User: The target is the SCP2 domain-containing protein from a Chloroflexota bacterium.

Target sequence: MSDSEAASAAQTGRQTTQQLVRNELRRRLAEEALTAAAEQVEALLREAALELRPFPPFPGAFFTMGVEVEPDGVRDKNIGCVIVTEEGTLRELQLSFDDEGPAAFLGANDPVSMRDETLAELGDVSAQDRLTLAMNGLDAVSDLLENQPQ

Starting binder sequence: MSEEELSRRERAAQRDYFRAVTRLHKAIAEAFPPDSPEGEELLRVGSEELFRDFVETIFEIRREYERENA

In silico complex, binder last:
Amino acid sequence: MSDSEAASAAQTGRQTTQQLVRNELRRRLAEEALTAAAEQVEALLREAALELRPFPPFPGAFFTMGVEVEPDGVRDKNIGCVIVTEEGTLRELQLSFDDEGPAAFLGANDPVSMRDETLAELGDVSAQDRLTLAMNGLDAVSDLLENQPQ
Amino acid sequence: MSEEELSRRERAAQRDYFRAVTRLHKAIAEAFPPDSPEGEELLRVGSEELFRDFVETIFEIRREYERENA
């Protein structure tokens, strides 16, 4: 490689590195903006959830009160079952079975034979998905508030 | 399959179960008046079948994991 070609390659390498750094900064700032928006929507969701009385039992759960959060628009396809809790927080509902396993439950009609219903914090959810989940949760709670029969 | 993949598949099955039950609730509410005995029975029977299908799915997933990691 000639000295002129080596200098050009070095300049191209520096320019590429500078672009990568700028792109990472932009991504960080965008994520921070989305996180702030998600927090604002989550605050509205908490207030809306406190107005929902009585808070509904979650369909299909045996011990959990909750409102389903639709997964529409969520990009992470590994998201579990997300609900709005009585406190207005977003959580993942998890079911556990004992080590005797699902085979023991196939013959049982008793819902309490499940070991546990657990509300887990949402894990490493992107800022974008966090906002989408918060908006979908707010829509679900708002829909229920509009349609409360008395 | 890995432990991570096992968890992913079980959590997906749980989500699918809960969505199916929610859809059943909505379908019954659209087809029957509130507190209809017929609607309540269909909801009960349908919910039991959905739960059994979910449990069978979990069983199949765990058996695949155990086979691959025996």

Expert: Every structure described here, and every gain, loss or tie in binding, is a computational estimate rather than a measurement.

User: The binder's V21, on helix 1, rests against target loop residues P59 and G60. Is the V21Q variant predicted to bind worse than the starting design?

Expert: No, it is predicted to bind better, and it becomes the current lead. Glutamine touches the same residues, while the binder's K26 loses its salt bridge to target E70. These contacts don't explain the gain.

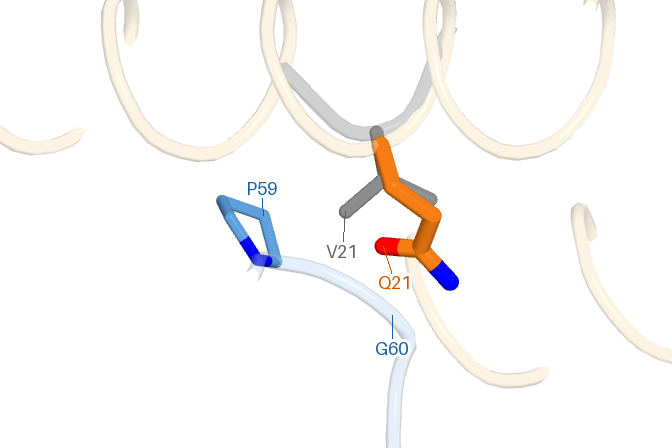
V21Q beside target P59 and G60, with the old side chain in gray, the new one in orange and target residues in blue. Here and below, any dashes link polar atoms that lie close in one sampled model; the description keeps to bonds found in a majority of the models.

User: On binder helix 2, R62 only grazes target F97. Is R62M expected to enhance or reduce affinity?

Expert: Neither is expected, so the current lead stays. Methionine settles against target P102, and the binder's I58 and F59 gain contacts with target P102 and L106, respectively. This extra nonpolar contact apparently adds little.

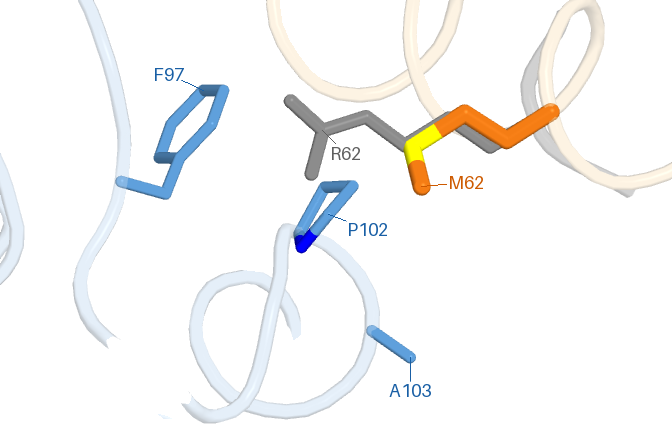
R62M with target F97, P102 and A103.

User: Binder R19 forms salt bridges with target E68 and E70 and touches P71, while binder F54 lies against target L95 and F97. Is R19V+F54E predicted to improve on the current lead?

Expert: No, it is a large predicted step backward and is dropped. V19 hardly reaches target E68, and E54 only brushes target L95. Losing charge pairs and putting a carboxylate beside a hydrophobic patch could both be costly, but their effects can't be separated here.

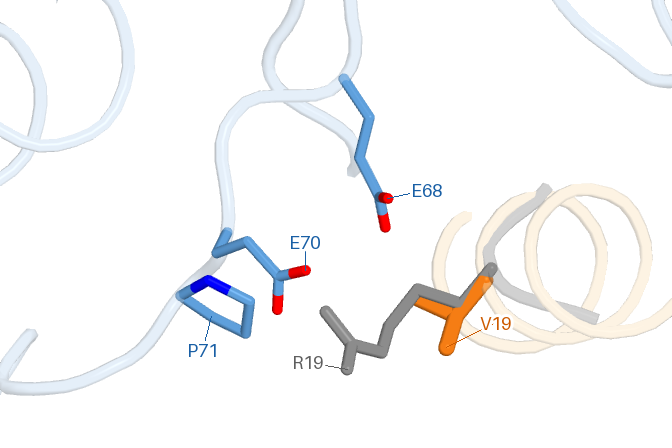
R19V with target E68, E70 and P71.

User: Binder Q14 touches target L95 and hydrogen-bonds to its backbone, and binder R62 skims target F97. Would Q14G+R62K make predicted binding worse or better?

Expert: Better, and both substitutions enter the current lead. Neither new residue holds a steady target contact in this model, though binder R15 gains a hydrogen bond to the backbone of target K77, and binder F51 meets target R115. This variant alone can't show which substitution helps.

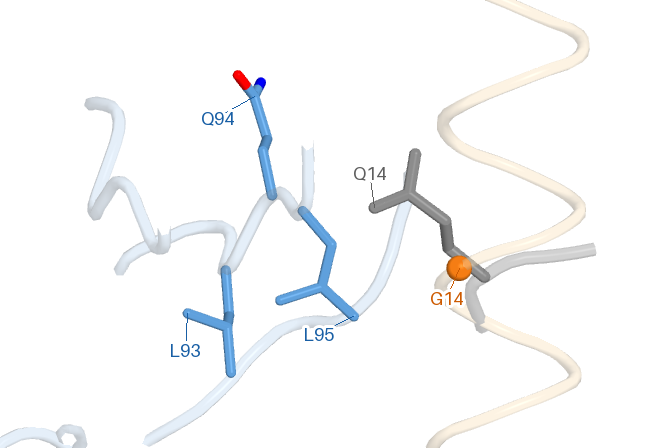
Q14G with target L93, Q94 and L95.

User: Binder G14 has no lasting contact with the target. Is G14Q, which restores glutamine while keeping K62, likely to make the binder stickier?

Expert: No, it is predicted to be less sticky, so glycine stays. Glutamine touches target Q94 and L95 and recovers its hydrogen bond to the L95 backbone, yet still fares worse. That isolates a benefit from G14. Perhaps having no side chain lets helix 1 sit more comfortably against this target strand.

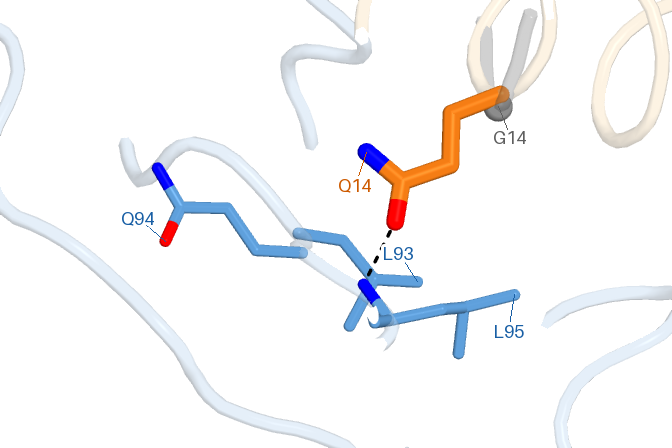
G14Q with target L93, Q94 and L95.

User: A12, on binder helix 1, makes no steady target contact. Is the A12L variant predicted to bind worse than the current lead?

Expert: No, the prediction is better, and A12L joins the current lead. Leucine reaches target N78, and binder R8 gains a hydrogen bond to that same residue. The larger side chain plausibly supports this target loop, outweighing the contacts that binder F51 and V55 lose with target F105 and P102.

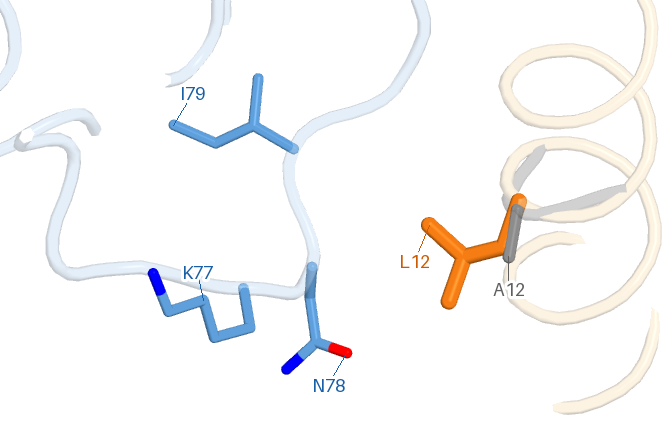
A12L with target K77, N78 and I79.

User: Binder E56, on helix 2, also lacks a steady partner on the target. Should E56Q raise or lower predicted affinity?

Expert: It is expected to do neither and isn't kept. Glutamine just brushes target L106. The position seems too peripheral for its charge to matter much.

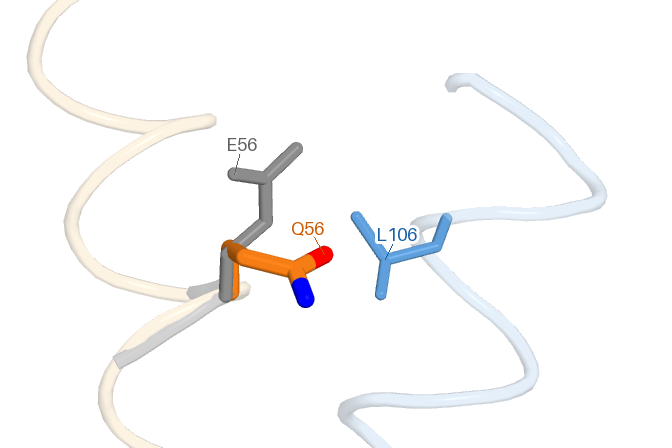
E56Q with target L106.

User: Binder R11 forms a salt bridge with target E92, hydrogen-bonds to the N78 backbone and touches Q94. Is R11H a predicted improvement on the current lead?

Expert: No, it is predicted to be far worse, so arginine stays. Histidine touches target G80 and E92 and hydrogen-bonds to E92, but the salt bridge and backbone bond disappear, as does the bond from binder R8 to target N78. Shorter and mostly uncharged, histidine probably cannot link the target's loop and acidic strand residue as arginine does.

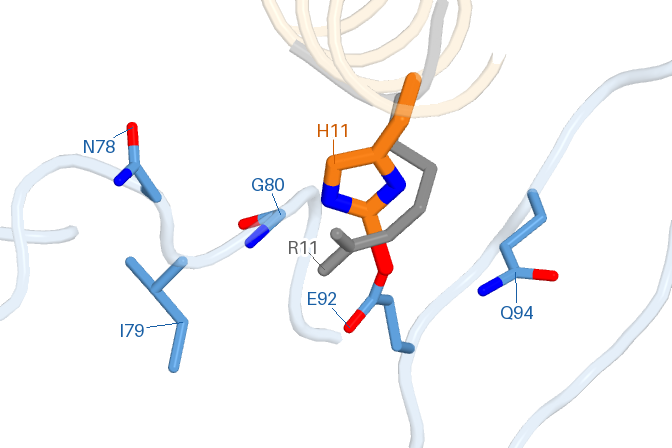
R11H with target N78, I79, G80, E92 and Q94.

User: Binder F59 leans on F105 in a target helix. Would F59V make the binder worse or better in the predictions?

Expert: Neither, and the current lead is unchanged. Valine touches target P102 instead, while binder F51 picks up target F105 and P111, and binder V55 picks up P102. Neighboring side chains may compensate for the missing ring.

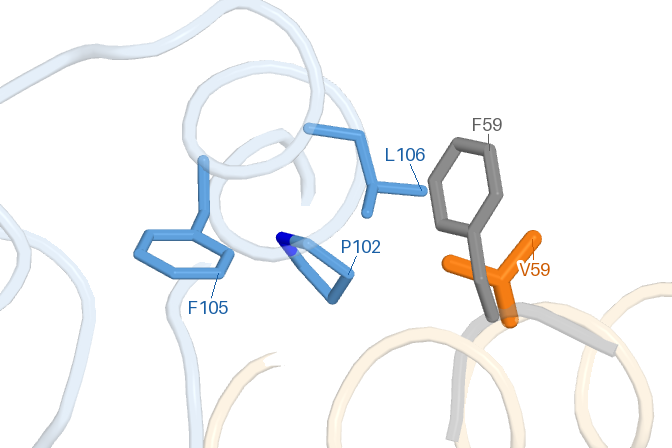
F59V with target P102, F105 and L106.

User: Binder V55 sits against target F97 and F105, with binder F59 also on F105. Is V55L+F59V likely to make the binder stickier?

Expert: No, predicted binding is about the same, and the pair is set aside. L55 keeps both aromatic partners and adds target L106, V59 shifts to target P102, and binder F51 loses target F97. This looks like an even trade of hydrophobic contacts.

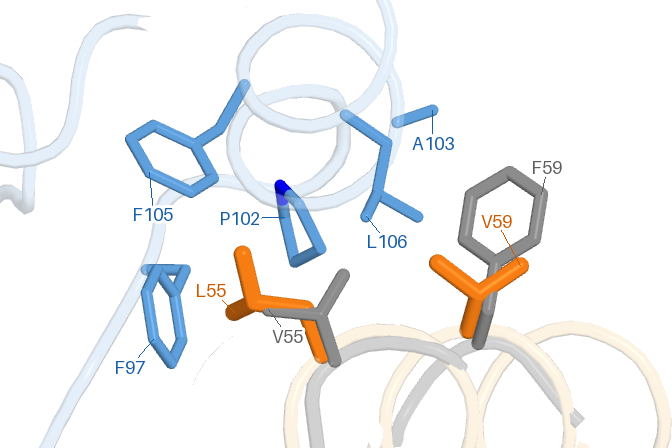
V55L+F59V with target F97, P102, A103, F105 and L106.

User: Binder R15 hydrogen-bonds to the backbone of target K77 and I79 and lies along G80 and C81. Is the R15D variant predicted to bind worse than the current lead?

Expert: Yes, far worse, so it is dropped. Aspartate still touches target G80 and C81 and bonds to the C81 backbone, but it loses the bonds to K77 and I79 and brings negative charge near target E92. The loop's backbone carbonyls probably favor a long hydrogen-bond donor, and repulsion may add to the cost.

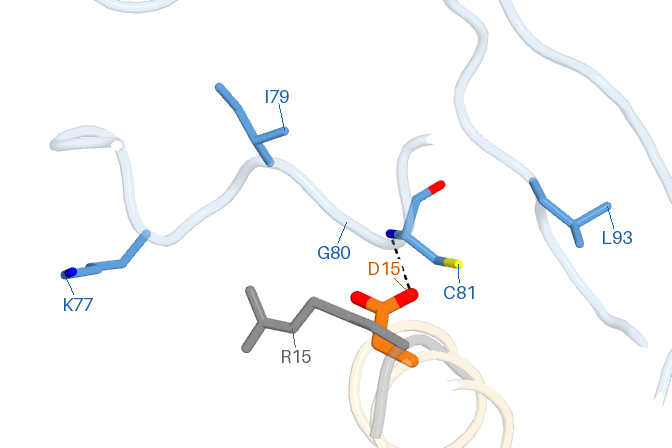
R15D with target K77, I79, G80, C81 and L93.

User: Binder F51 contacts target F62 and F97. Is F51W expected to be affinity-enhancing or affinity-reducing?

Expert: It is expected to be neutral, so phenylalanine stays. Tryptophan keeps target F97 and exchanges F62 for P111 and R115, while binder Y17 gains a hydrogen bond to target R115. There seems to be room for a larger ring, but no reward.

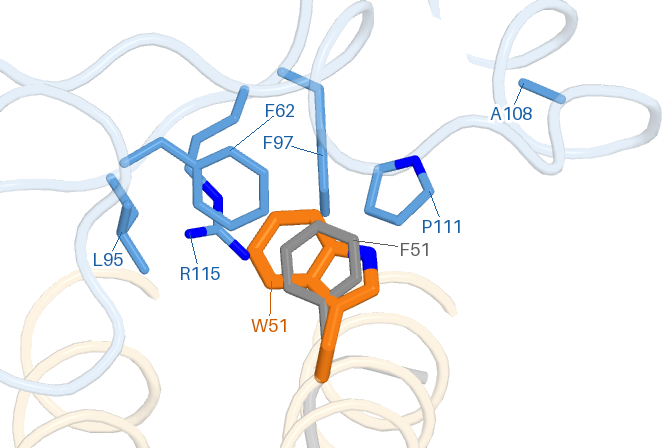
F51W with target F62, L95, F97, A108, P111 and R115.

User: What about V55L alone, where the binder's valine touches target F97 and F105? Is that predicted to improve on the current lead?

Expert: No, the two are predicted to be roughly equal, and valine stays. Leucine touches the same rings, suggesting that either aliphatic side chain covers them adequately.

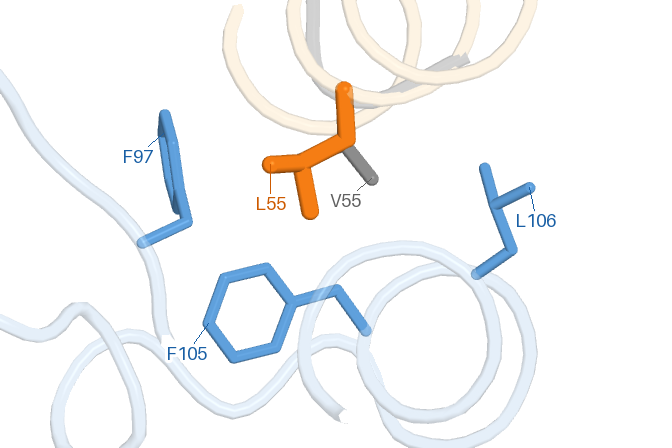
V55L with target F97, F105 and L106.

User: In the current lead, binder F51 meets target F62 and F97, and binder K62 now shows a salt bridge to target D99. Would F51W+K62R make modelled binding worse or better?

Expert: Neither, so neither substitution is kept. W51 touches target F97 and R115, and R62 gives up the salt bridge to rest on target P102. Since F51W alone is also neutral, that salt bridge appears dispensable.

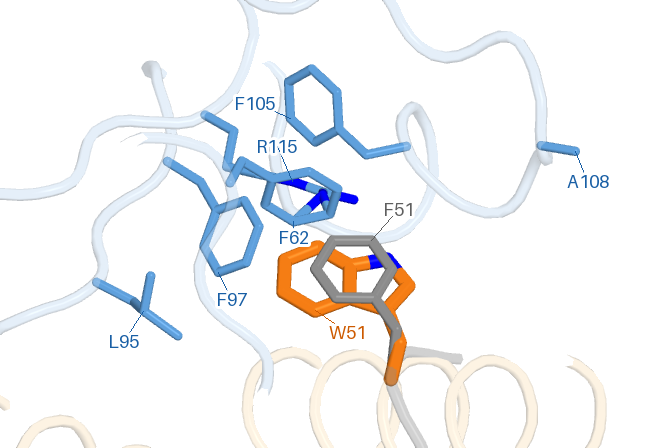
F51W with target F62, L95, F97, F105, A108 and R115.

User: Binder R15 bonds to the backbone of target K77 and I79, and binder F18 nestles among target F58, G60, A61, C81, L93 and L95. Is R15Y+F18M likely to make the binder stickier?

Expert: No, it is predicted to be much less sticky and is discarded. Y15 touches target G80 and C81 without the backbone bonds, and M18 loses target G60 and A61. Binder L12, Y17 and Q21 also lose contacts. Given R15D, removing arginine is a plausible cause, but methionine may also fill the pocket less well, and neither substitution is isolated.

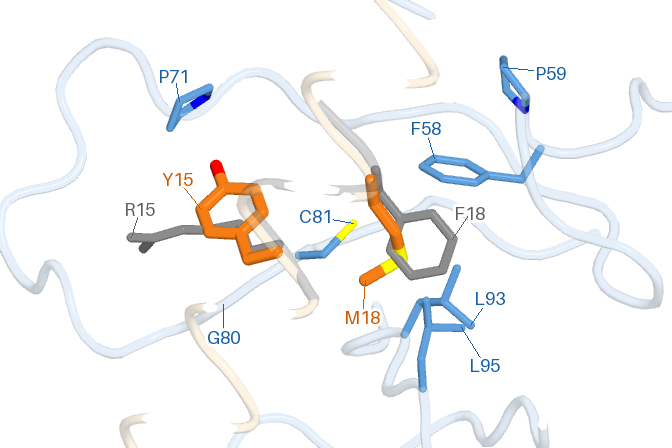
R15Y+F18M with target F58, P59, P71, G80, C81, L93 and L95.

User: R63, on binder helix 2, has no steady target contact. Is the R63A variant predicted to bind worse than the current lead?

Expert: No, they are predicted to be comparable, and R63 remains. Alanine makes no steady contact either, consistent with a position outside the interface.

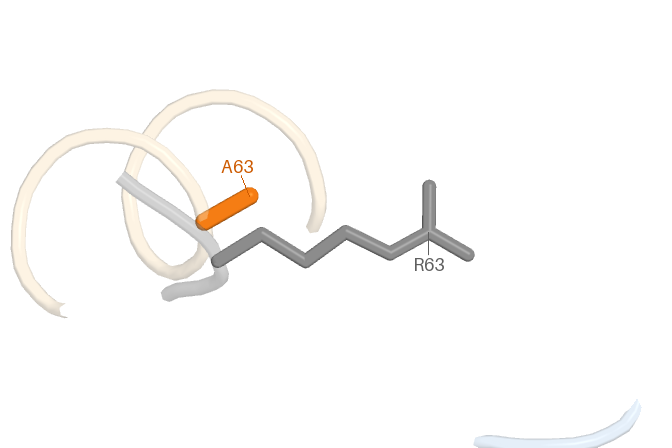
R63A, with no target residue near enough to be drawn.

User: Binder K26 only skims target E68 and E70. Is K26Q expected to strengthen or weaken binding?

Expert: No real change is expected, so the current lead stands. Glutamine has no lasting target contact. The lysine's loose association with these acidic residues probably contributes little.

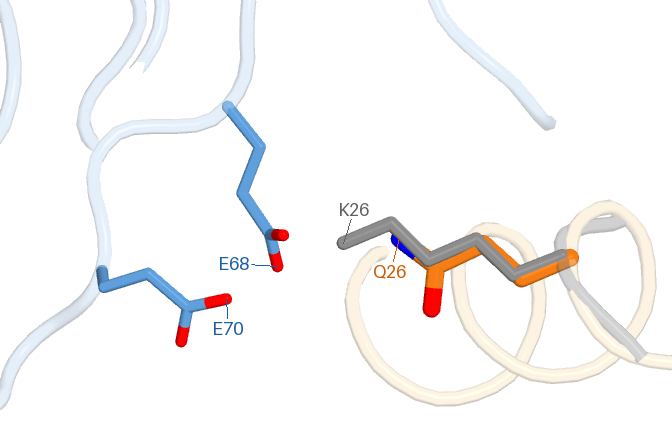
K26Q with target E68 and E70.

User: Binder Q21 lies against target P59 and G60. Is Q21G predicted to be an improvement?

Expert: No, it is predicted to be roughly equal, and glutamine stays. Glycine hardly touches target P59. Binder Y17 and F18 leave target G60 and pick up target R115 and Q94, respectively. The earlier gain from V21Q may therefore owe more to removing valine, whose branched side chain suits helices poorly, than to any glutamine contact.

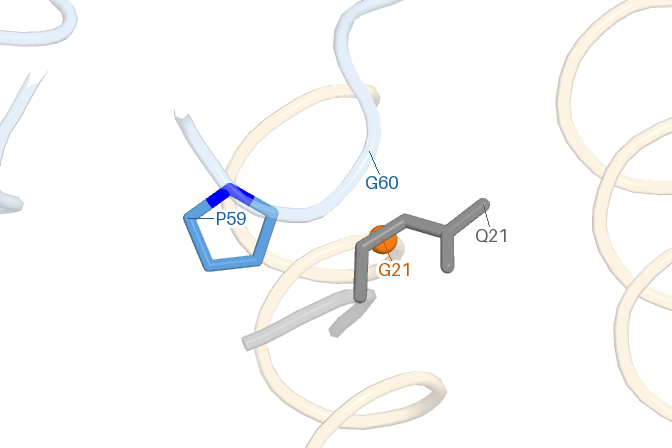
Q21G with target P59 and G60.

User: Binder T22 touches target E68, and binder R23 forms salt bridges with target E68 and E70. Would T22I+R23E make predicted binding worse or better?

Expert: Neither, and the pair isn't adopted. I22 keeps target E68 and adds P59, while E23 has no steady target contact. Either those salt bridges matter little or the isoleucine offsets their loss.

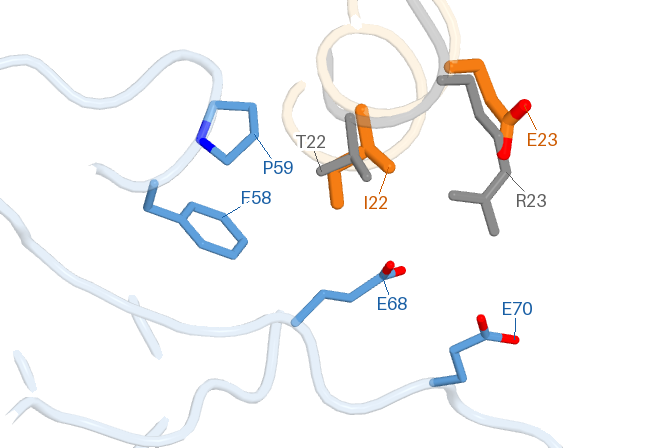
T22I+R23E with target F58, P59, E68 and E70.

User: Which design comes out best overall?

Expert: The one carrying A12L+Q14G+V21Q+R62K. It is predicted to bind far better than the starting design, and its interface is modelled with confidence.

Its sequence is: MSEEELSRRERLAGRDYFRAQTRLHKAIAEAFPPDSPEGEELLRVGSEELFRDFVETIFEIKREYERENA

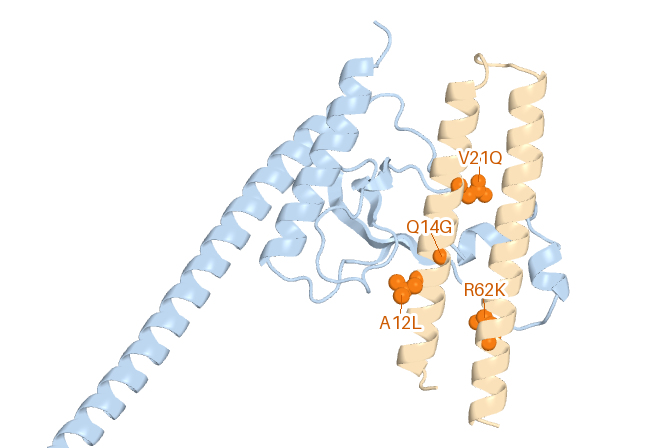
The final complex, with the target in pale blue, the binder in pale orange and side chains that differ from the start as orange spheres.

User: What does this target want from a binder?

Expert: The predictions most clearly favor arginines at binder positions 11 and 15, donating hydrogen bonds to the backbone of the target's K77 to I79 loop, with R11 also pairing with target E92. Nearby, they favor leucine at binder position 12 against target N78 and glycine over glutamine at 14. At 21, glutamine beats valine, and glycine does about as well.

They also support keeping binder F18 in its hydrophobic pocket, R19 beside target E68 and E70, and F54 against target L95 and F97, although these are only ever changed in pairs. Binder positions 51, 55 and 59 cover the target's hydrophobic surface around F97 and F105 and tolerate the nonpolar alternatives tried, while 26, 56, 62 and 63 appear forgiving.

The predictions argue against shortening R11 or R15, placing negative charge near target E92 or, less certainly, against its hydrophobic patch, and assuming that an added contact means tighter binding.